The surface this nanobody covers is a helical stretch and the neighboring β-strands of an N-acetyltransferase from a Chloroflexota bacterium, where charged side chains mix with small and nonpolar ones. Every structure and every effect on binding described here comes from computation rather than measurement.

The target sequence is: MNDTPGEGPRIVDAPDAGRYEARLDGQLVGFSEYRLRQDRIIFVHTVVLPEFEGRGFGSRLAAGALDDARARGLSVVPRCPFIAAYIRGHPAYADLVSGSAGEGPAQPAVD

The starting nanobody is: DVQLQASGGGSVQAGGSLRLSCVASQNILNFILMGWYRQVPGSQRERVALISGDLILYAGSVEGRFTISRDNAKNSIYLQMNNLKPEDSAVYYCRAIQSGDYWGQGTQVTVSS

Backbone model:
Amino acid sequence: MNDTPGEGPRIVDAPDAGRYEARLDGQLVGFSEYRLRQDRIIFVHTVVLPEFEGRGFGSRLAAGALDDARARGLSVVPRCPFIAAYIRGHPAYADLVSGSAGEGPAQPAVD
Amino acid sequence: DVQLQASGGGSVQAGGSLRLSCVASQNILNFILMGWYRQVPGSQRERVALISGDLILYAGSVEGRFTISRDNAKNSIYLQMNNLKPEDSAVYYCRAIQSGDYWGQGTQVTVSS
Repeated sequence: MNDTPGEGPRIVDAPDAGRYEARLDGQLVGFSEYRLRQDRIIFVHTVVLPEFEGRGFGSRLAAGALDDARARGLSVVPRCPFIAAYIRGHPAYADLVSGSAGEGPAQPAVD
Repeated sequence: DVQLQASGGGSVQAGGSLRLSCVASQNILNFILMGWYRQVPGSQRERVALISGDLILYAGSVEGRFTISRDNAKNSIYLQMNNLKPEDSAVYYCRAIQSGDYWGQGTQVTVSS
């Protein structure tokens, strides 16, 4: 019986670098670059460092970034192929994607 | 209907620690996302930390100093705030997202230099 659950990477928003970062025990293991607009976030490039590939860290990075976009009321423009594929495989995030014919939803006011 | 009760704020000197608690009126496993936000007068609320399933996200400004955690048996999330700085002074709010978007009442954190 495995009684040691692995601690997955923490997701950190690094707006000065324009990216979400995945970090494991403080060490960078991957990142997803974005461009932020008033009502949307555009994901442009996602990297998992080679020594951390194949451990699901890219998927956790995508989920964390998309969960944050939802919490911020942003629509998502997935120009990054990895994020686009992740959304196709996880329909719960499909409602975040801007319609091809219109602007994304307005960013909700923060109370 | 969801109710959130935040507590644990107070006054502390810089370098000190505080632990915030947020108790939900229902099973927190039912939420898509919970988190902590903070607001200083005249500014919008800013995200501090989020928890969604086994995923955790921090604002860069608090990473390494703040830790969000969850206790499912107590329907609670917590924010352990270490090495507090005057710029951490704010009203802290907990939030939960399900079918609706629910906010607790705030708890004041004041960090004096």

Residues are numbered sequentially along each chain, not by an antibody scheme. At the start, the binder's CDR2 runs alongside target strand residues R10 to D13 and reaches the helix, which CDR1 and CDR3 also touch. Each mutant is built on and compared with the template, the best design so far.

## Position 33

What does L33→V in CDR1 do to the starting design? Computed binding goes down sharply. The leucine rests against target D67 and A71, whereas the shorter valine only grazes D67. The lost reach probably costs nonpolar contact with the helix in this setting, and the starting design remains the template.

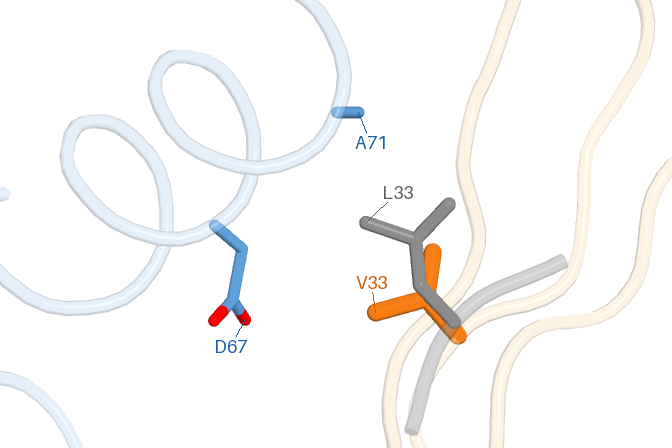
L33→V is shown near target D67 and A71, with the old side chain gray, the new one orange and target residues blue. Dashes in these pictures mark polar contacts in a single prediction; a bond that most other predictions lack is treated as absent in the text.

## Positions 54 and 56

How does D54→S + I56→T in CDR2 fare? This mutant outperforms the template in silico and takes its place. Binder D54 forms a salt bridge and a backbone hydrogen bond with target R60, which serine hardly reaches. T56 keeps the isoleucine's main-chain hydrogen bond to target I11, while binder S52 loses its bond to target D67. These losses do not explain the gain, and neither replacement can be credited alone.

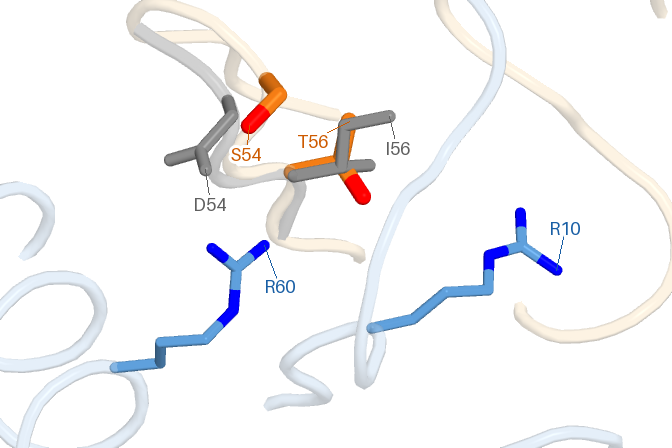
D54→S + I56→T is shown with target R10 and R60.

## Positions 50 and 58

What follows from L50→K + Y58→S in CDR2? The pair is expected to reduce affinity greatly, and no reliable binding pose emerges. In the template, L50 leans on target D68. Y58 lies against target R10, hydrogen-bonds to it, and pairs through its backbone with target I11 and D13. Lysine might seem to suit an aspartate, but burying its charge may be costly, and serine gives up the ring. Either could be responsible, and neither is kept.

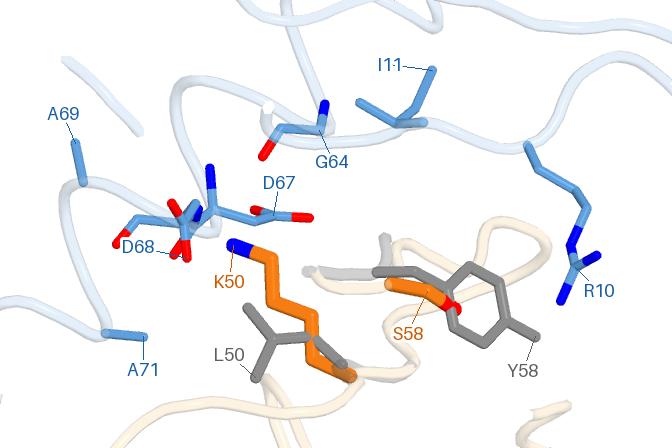
L50→K + Y58→S is laid onto the template's pose, near target R10, I11, D67 and D68.

## Position 33 again

What does L33→V do now that S54 and T56 are present? Computed binding goes up, and the mutant becomes the template. Here the leucine sits against target D67 without a firm contact to A71, so valine, which also meets D67, has less to lose. Binder S52 regains its hydrogen bond to target D67, and binder framework residue T67 forms one with target R10. A small adjustment in fit may be the reason, and the effect of this replacement evidently depends on its background.

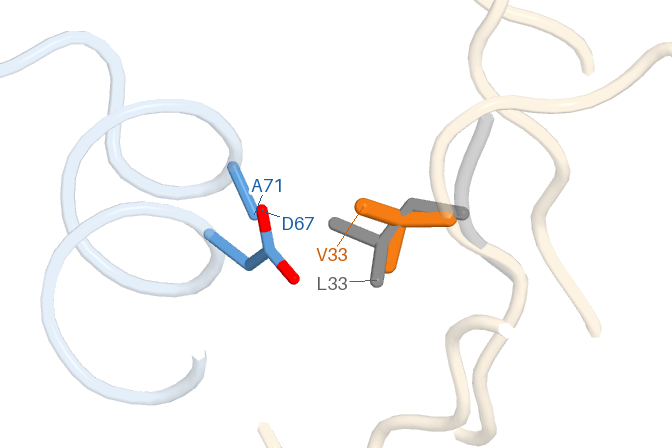
L33→V is shown beside target D67 and A71.

## Position 52

How does S52→G in CDR2 compare with the template? It underperforms badly in silico, cannot be placed on the target with confidence, and is dropped. Glycine has no hydroxyl to make the serine's hydrogen bond with target D67. An earlier template manages without that bond, however, so a loosened loop or the empty space may also contribute.

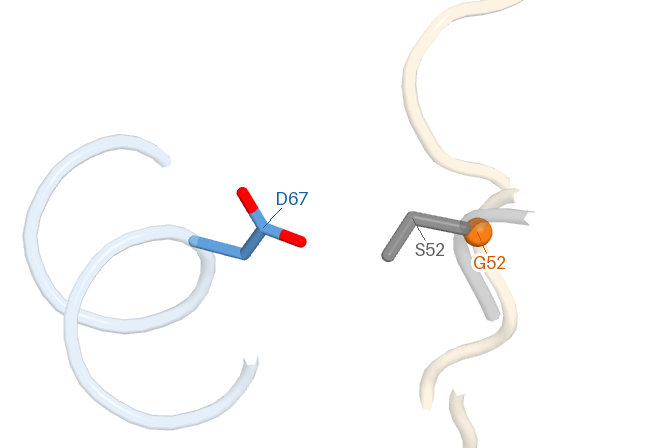
S52→G is shown next to target D67.

## Position 58

What happens with Y58→H alone in CDR2? Computed binding falls steeply, with no dependable pose, so tyrosine stays. The template's ring lies against target R10 while its backbone bonds to target I11 and D13. Histidine could in principle make the same backbone bonds, which suggests that the side chain matters. Its smaller, more polar ring is probably a poorer partner for the arginine.

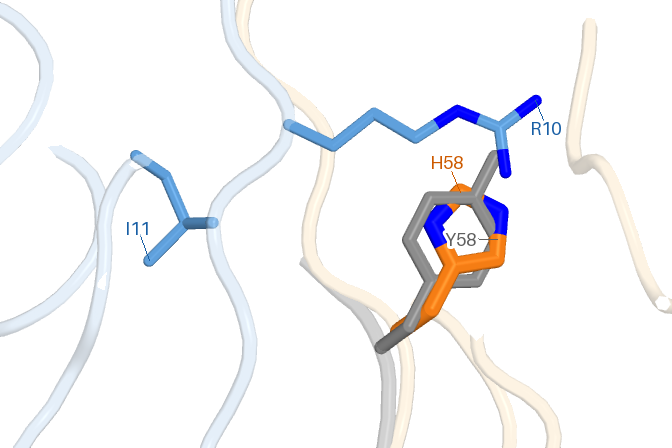
Y58→H is laid onto the template's pose beside target R10 and I11.

## Positions 32 and 58

What is the effect of I32→W in CDR1 + Y58→R in CDR2? A large reduction in affinity is expected, and the binder's placement becomes uncertain. I32 only brushes target R70, and tryptophan adds considerable bulk there. Arginine at 58 would replace the ring against target R10 with a like charge. Repulsion is plausible, but the two effects cannot be separated, and the template is unchanged.

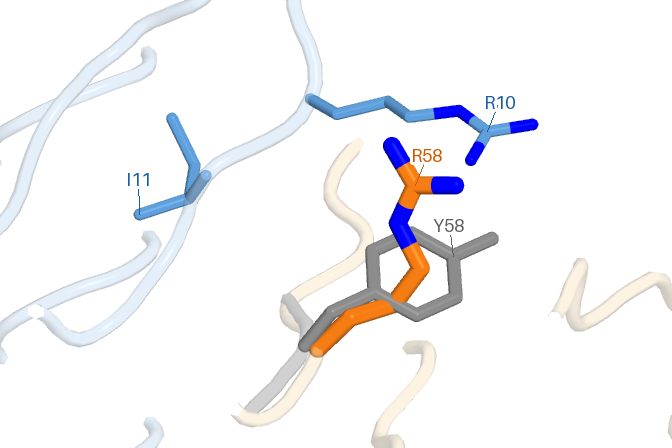
Y58→R is laid onto the template's pose near target R10 and I11.

## Positions 56 and 57

Where does T56→A + L57→F in CDR2 lead? The mutant falls far short of the template in silico, lacks a trustworthy pose, and is set aside. T56 bonds through its backbone to target I11, and L57 nestles among target I11, Y20 and D68. Alanine favors a strand conformation less than threonine does, and phenylalanine may crowd the leucine's niche. Either might disturb the pairing with the target strand.

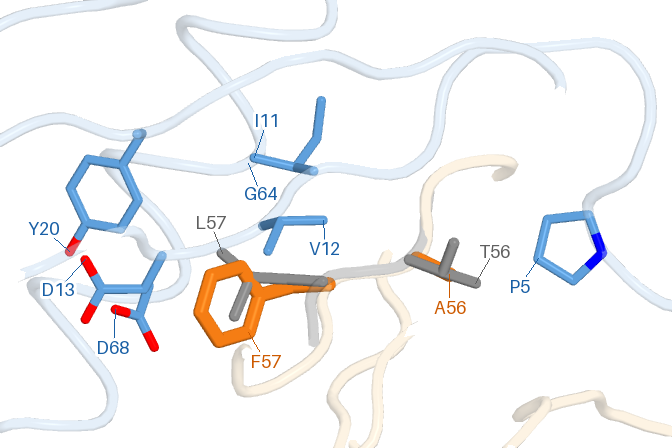
T56→A + L57→F is shown with target I11, D13, Y20, G64 and D68.

## Position 55

What comes of L55→T in CDR2? Computed binding drops a long way, no convincing pose is found, and leucine is retained. L55 covers target R60 and A63 on the helix. An arginine's stem and an alanine's methyl group offer a nonpolar surface, which the shorter, more polar threonine probably covers poorly.

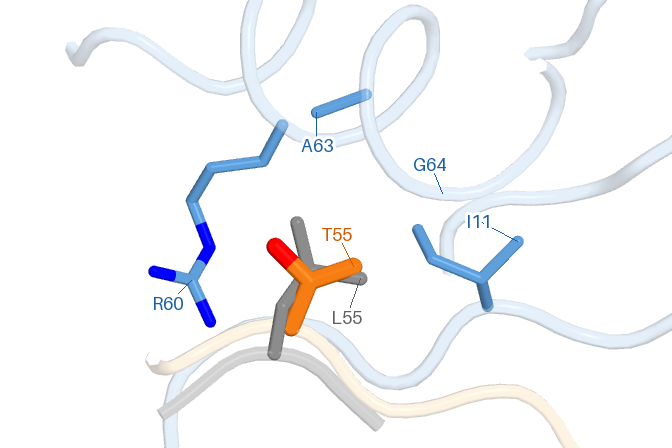
L55→T is laid onto the template's pose near target R60, A63 and G64.

## Position 55 again

How does L55→D behave at the same CDR2 site? It is expected to reduce affinity severely, again without a reliable pose, and is not carried forward. Aspartate could in principle pair with target R60, but it removes the leucine's nonpolar contact with R60 and A63. Together with the threonine result, this suggests that the site needs hydrophobic cover more than an opposite charge.

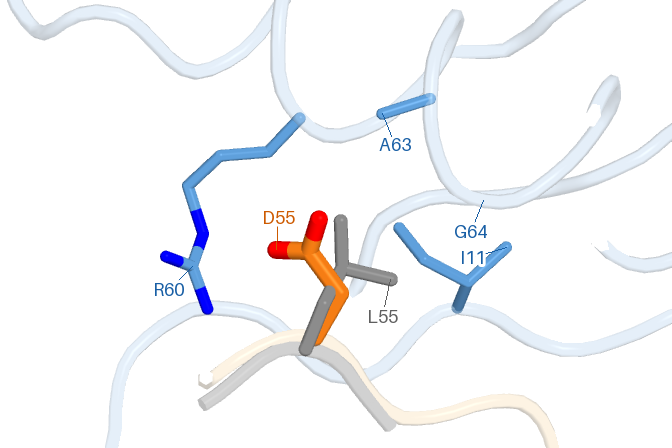
L55→D is laid onto the template's pose near target R60, A63 and G64.

## Positions 57 and 97

What results from L57→I in CDR2 + I97→L in CDR3? The pair is expected to enhance affinity, and this mutant is the new template. Isoleucine at 57 keeps target I11 and D68 but trades Y20 for G64 on the helix. Binder residue 97 moves its contact from target A71 to R70. Binder S52 also settles against target D67 as V33 eases away. Both replacements preserve size and hydrophobicity, so a better match in shape is the likely reason, though their shares are unknown.

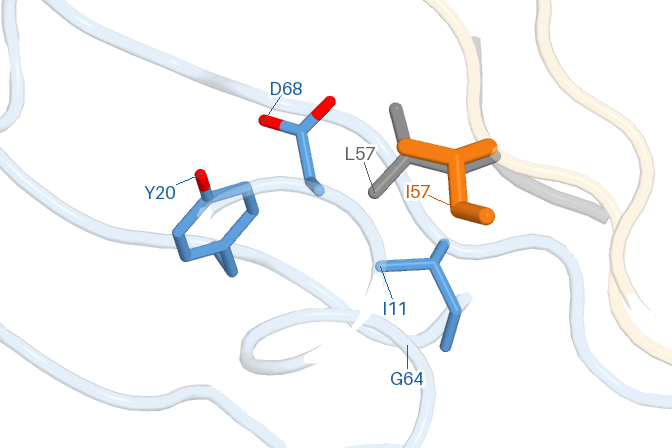
L57→I is shown among target I11, Y20, G64 and D68.

## Positions 50 and 58 again

What does L50→V + Y58→E in CDR2 bring? Computed binding goes down heavily, the pose is unresolved, and both replacements are discarded. Valine has less reach than the leucine that meets target D68. Glutamate offers target R10 an opposite charge but loses the ring that lies against it, and comes near acidic target D13. Any attraction seems insufficient to offset the combined changes.

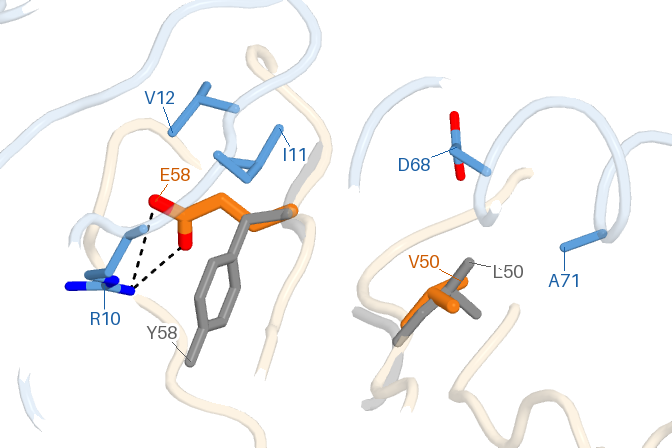
L50→V + Y58→E is shown with target R10, I11, D68 and A71.

## Positions 33 and 59

How does V33→N in CDR1 + A59→F in CDR2 turn out? It underperforms by a wide margin in silico and is not adopted. In the template, V33 lightly touches target D67, and A59 skims target V12 and D13. The mutant shifts its pose: N33 bonds to the backbone of target V76 and V97 and rests on V97, while F59 finds no lasting partner. Binder R47, S52 and T56 lose contacts with target D13, D67 and I11, respectively. The new bonds apparently do not make up for this.

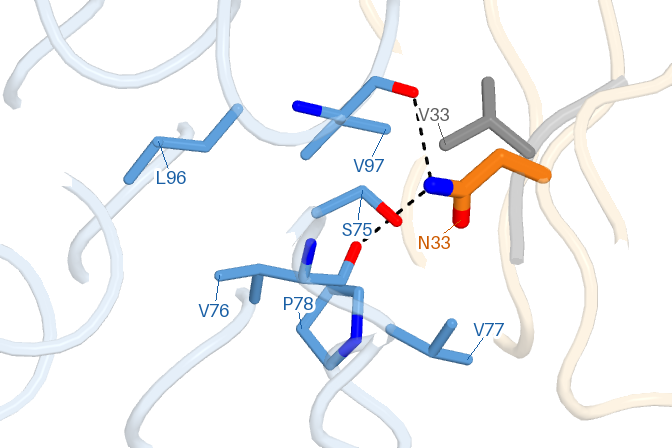
V33→N is shown near target V76 and V97, with the old binder laid onto the new pose.

## Positions 52 and 55

What is the outcome of S52→N + L55→D in CDR2? Affinity is expected to fall greatly, no pose is well supported, and the template stands. S52 fits against target D67 and hydrogen-bonds to it, a spot where asparagine may be too large. L55→D again removes the nonpolar cover of target R60 and A63. That replacement is very unfavorable alone in an earlier template, so this mutant says little about asparagine.

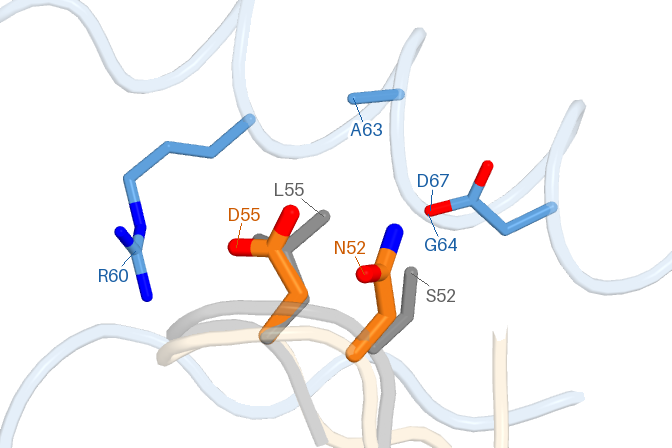
S52→N + L55→D is laid onto the template's pose near target R60, A63 and D67.

## Positions 55 and 58

What does L55→P + Y58→F in CDR2 change? Computed binding goes down markedly, so neither is kept. Proline touches target A63 and G64 but loses the leucine's contact with R60, and it constrains the backbone. F58 preserves the contact with target R10 and the backbone bonds to I11 and D13, although binder T67 loses its hydrogen bond to R10. Proline seems the likelier cause, but a role for the tyrosine's hydroxyl cannot be excluded.

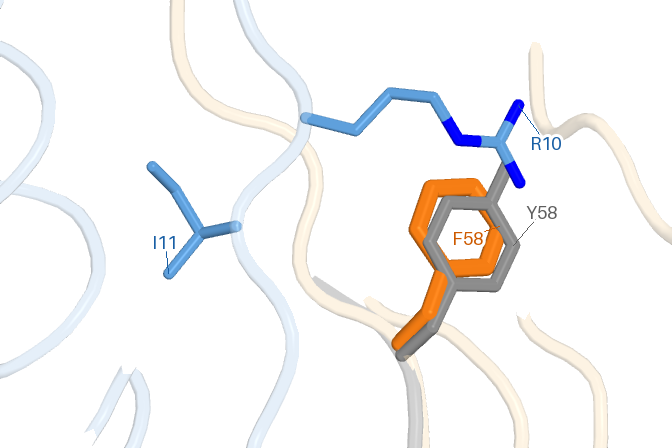
Y58→F is shown beside target R10 and I11.

## Positions 57 and 101

How does I57→F in CDR2 + D101→S in CDR3 perform? The mutant strongly underperforms in silico and does not replace the template. Phenylalanine keeps target I11 and D68 and reaches D13 and Y20, but loses G64. Binder S52 no longer nestles against target D67, even as binder R47 presses on target D68 and R72 and binder R19 forms a salt bridge with target D3. Residue 101 has no stable target contact in either form, so the bulky ring is the likelier cause. Added contacts need not mean a better fit.

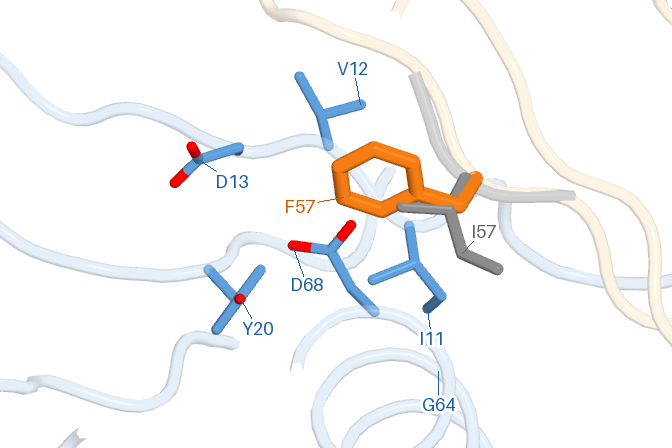
I57→F is shown among target I11, D13, Y20, G64 and D68.

## What the predictions favor

The best design carries L33→V + D54→S + I56→T + L57→I + I97→L. It far outperforms the starting nanobody in silico, and its interface is predicted with confidence.

Its sequence is: DVQLQASGGGSVQAGGSLRLSCVASQNILNFIVMGWYRQVPGSQRERVALISGSLTIYAGSVEGRFTISRDNAKNSIYLQMNNLKPEDSAVYYCRALQSGDYWGQGTQVTVSS

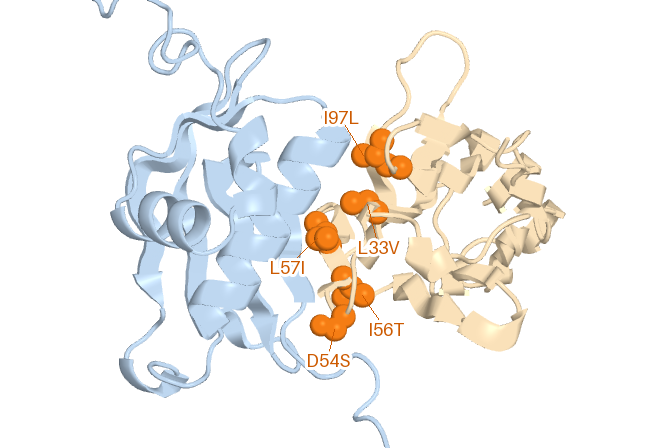
The whole final complex is shown with the target pale blue, the binder pale orange and the side chains that differ from the start as orange spheres.

The predictions favor a binder that pairs with the target strand while fitting modest side chains against the helix. Binder T56, Y58 and G60 bond through their backbones to target I11 and D13. Framework R47, which no mutant alters, adds salt bridges to target D13 and D68.

On the binder, position 58 favors tyrosine against target R10, and position 55 favors leucine over target R60 and A63. Position 52 favors serine, small and able to bond to target D67. Position 57 suits a branched aliphatic side chain between strand and helix. L50 against target D68 and L97 against target R70 supply further nonpolar contact, though neither is tested alone. Position 54 needs no charge, since serine hydrogen-bonds to target R60 in the best design, and valine at 33 helps only in the background carrying S54 and T56.

The predictions argue against glycine at 52, short polar residues at 55 and histidine at 58. With less certainty, because other replacements accompany them, they also disfavor proline at 55, phenylalanine at 57 and nonaromatic residues at 58. Although this surface is rich in charges, no mutant that trades a nonpolar or aromatic contact for a complementary charge is predicted to bind better.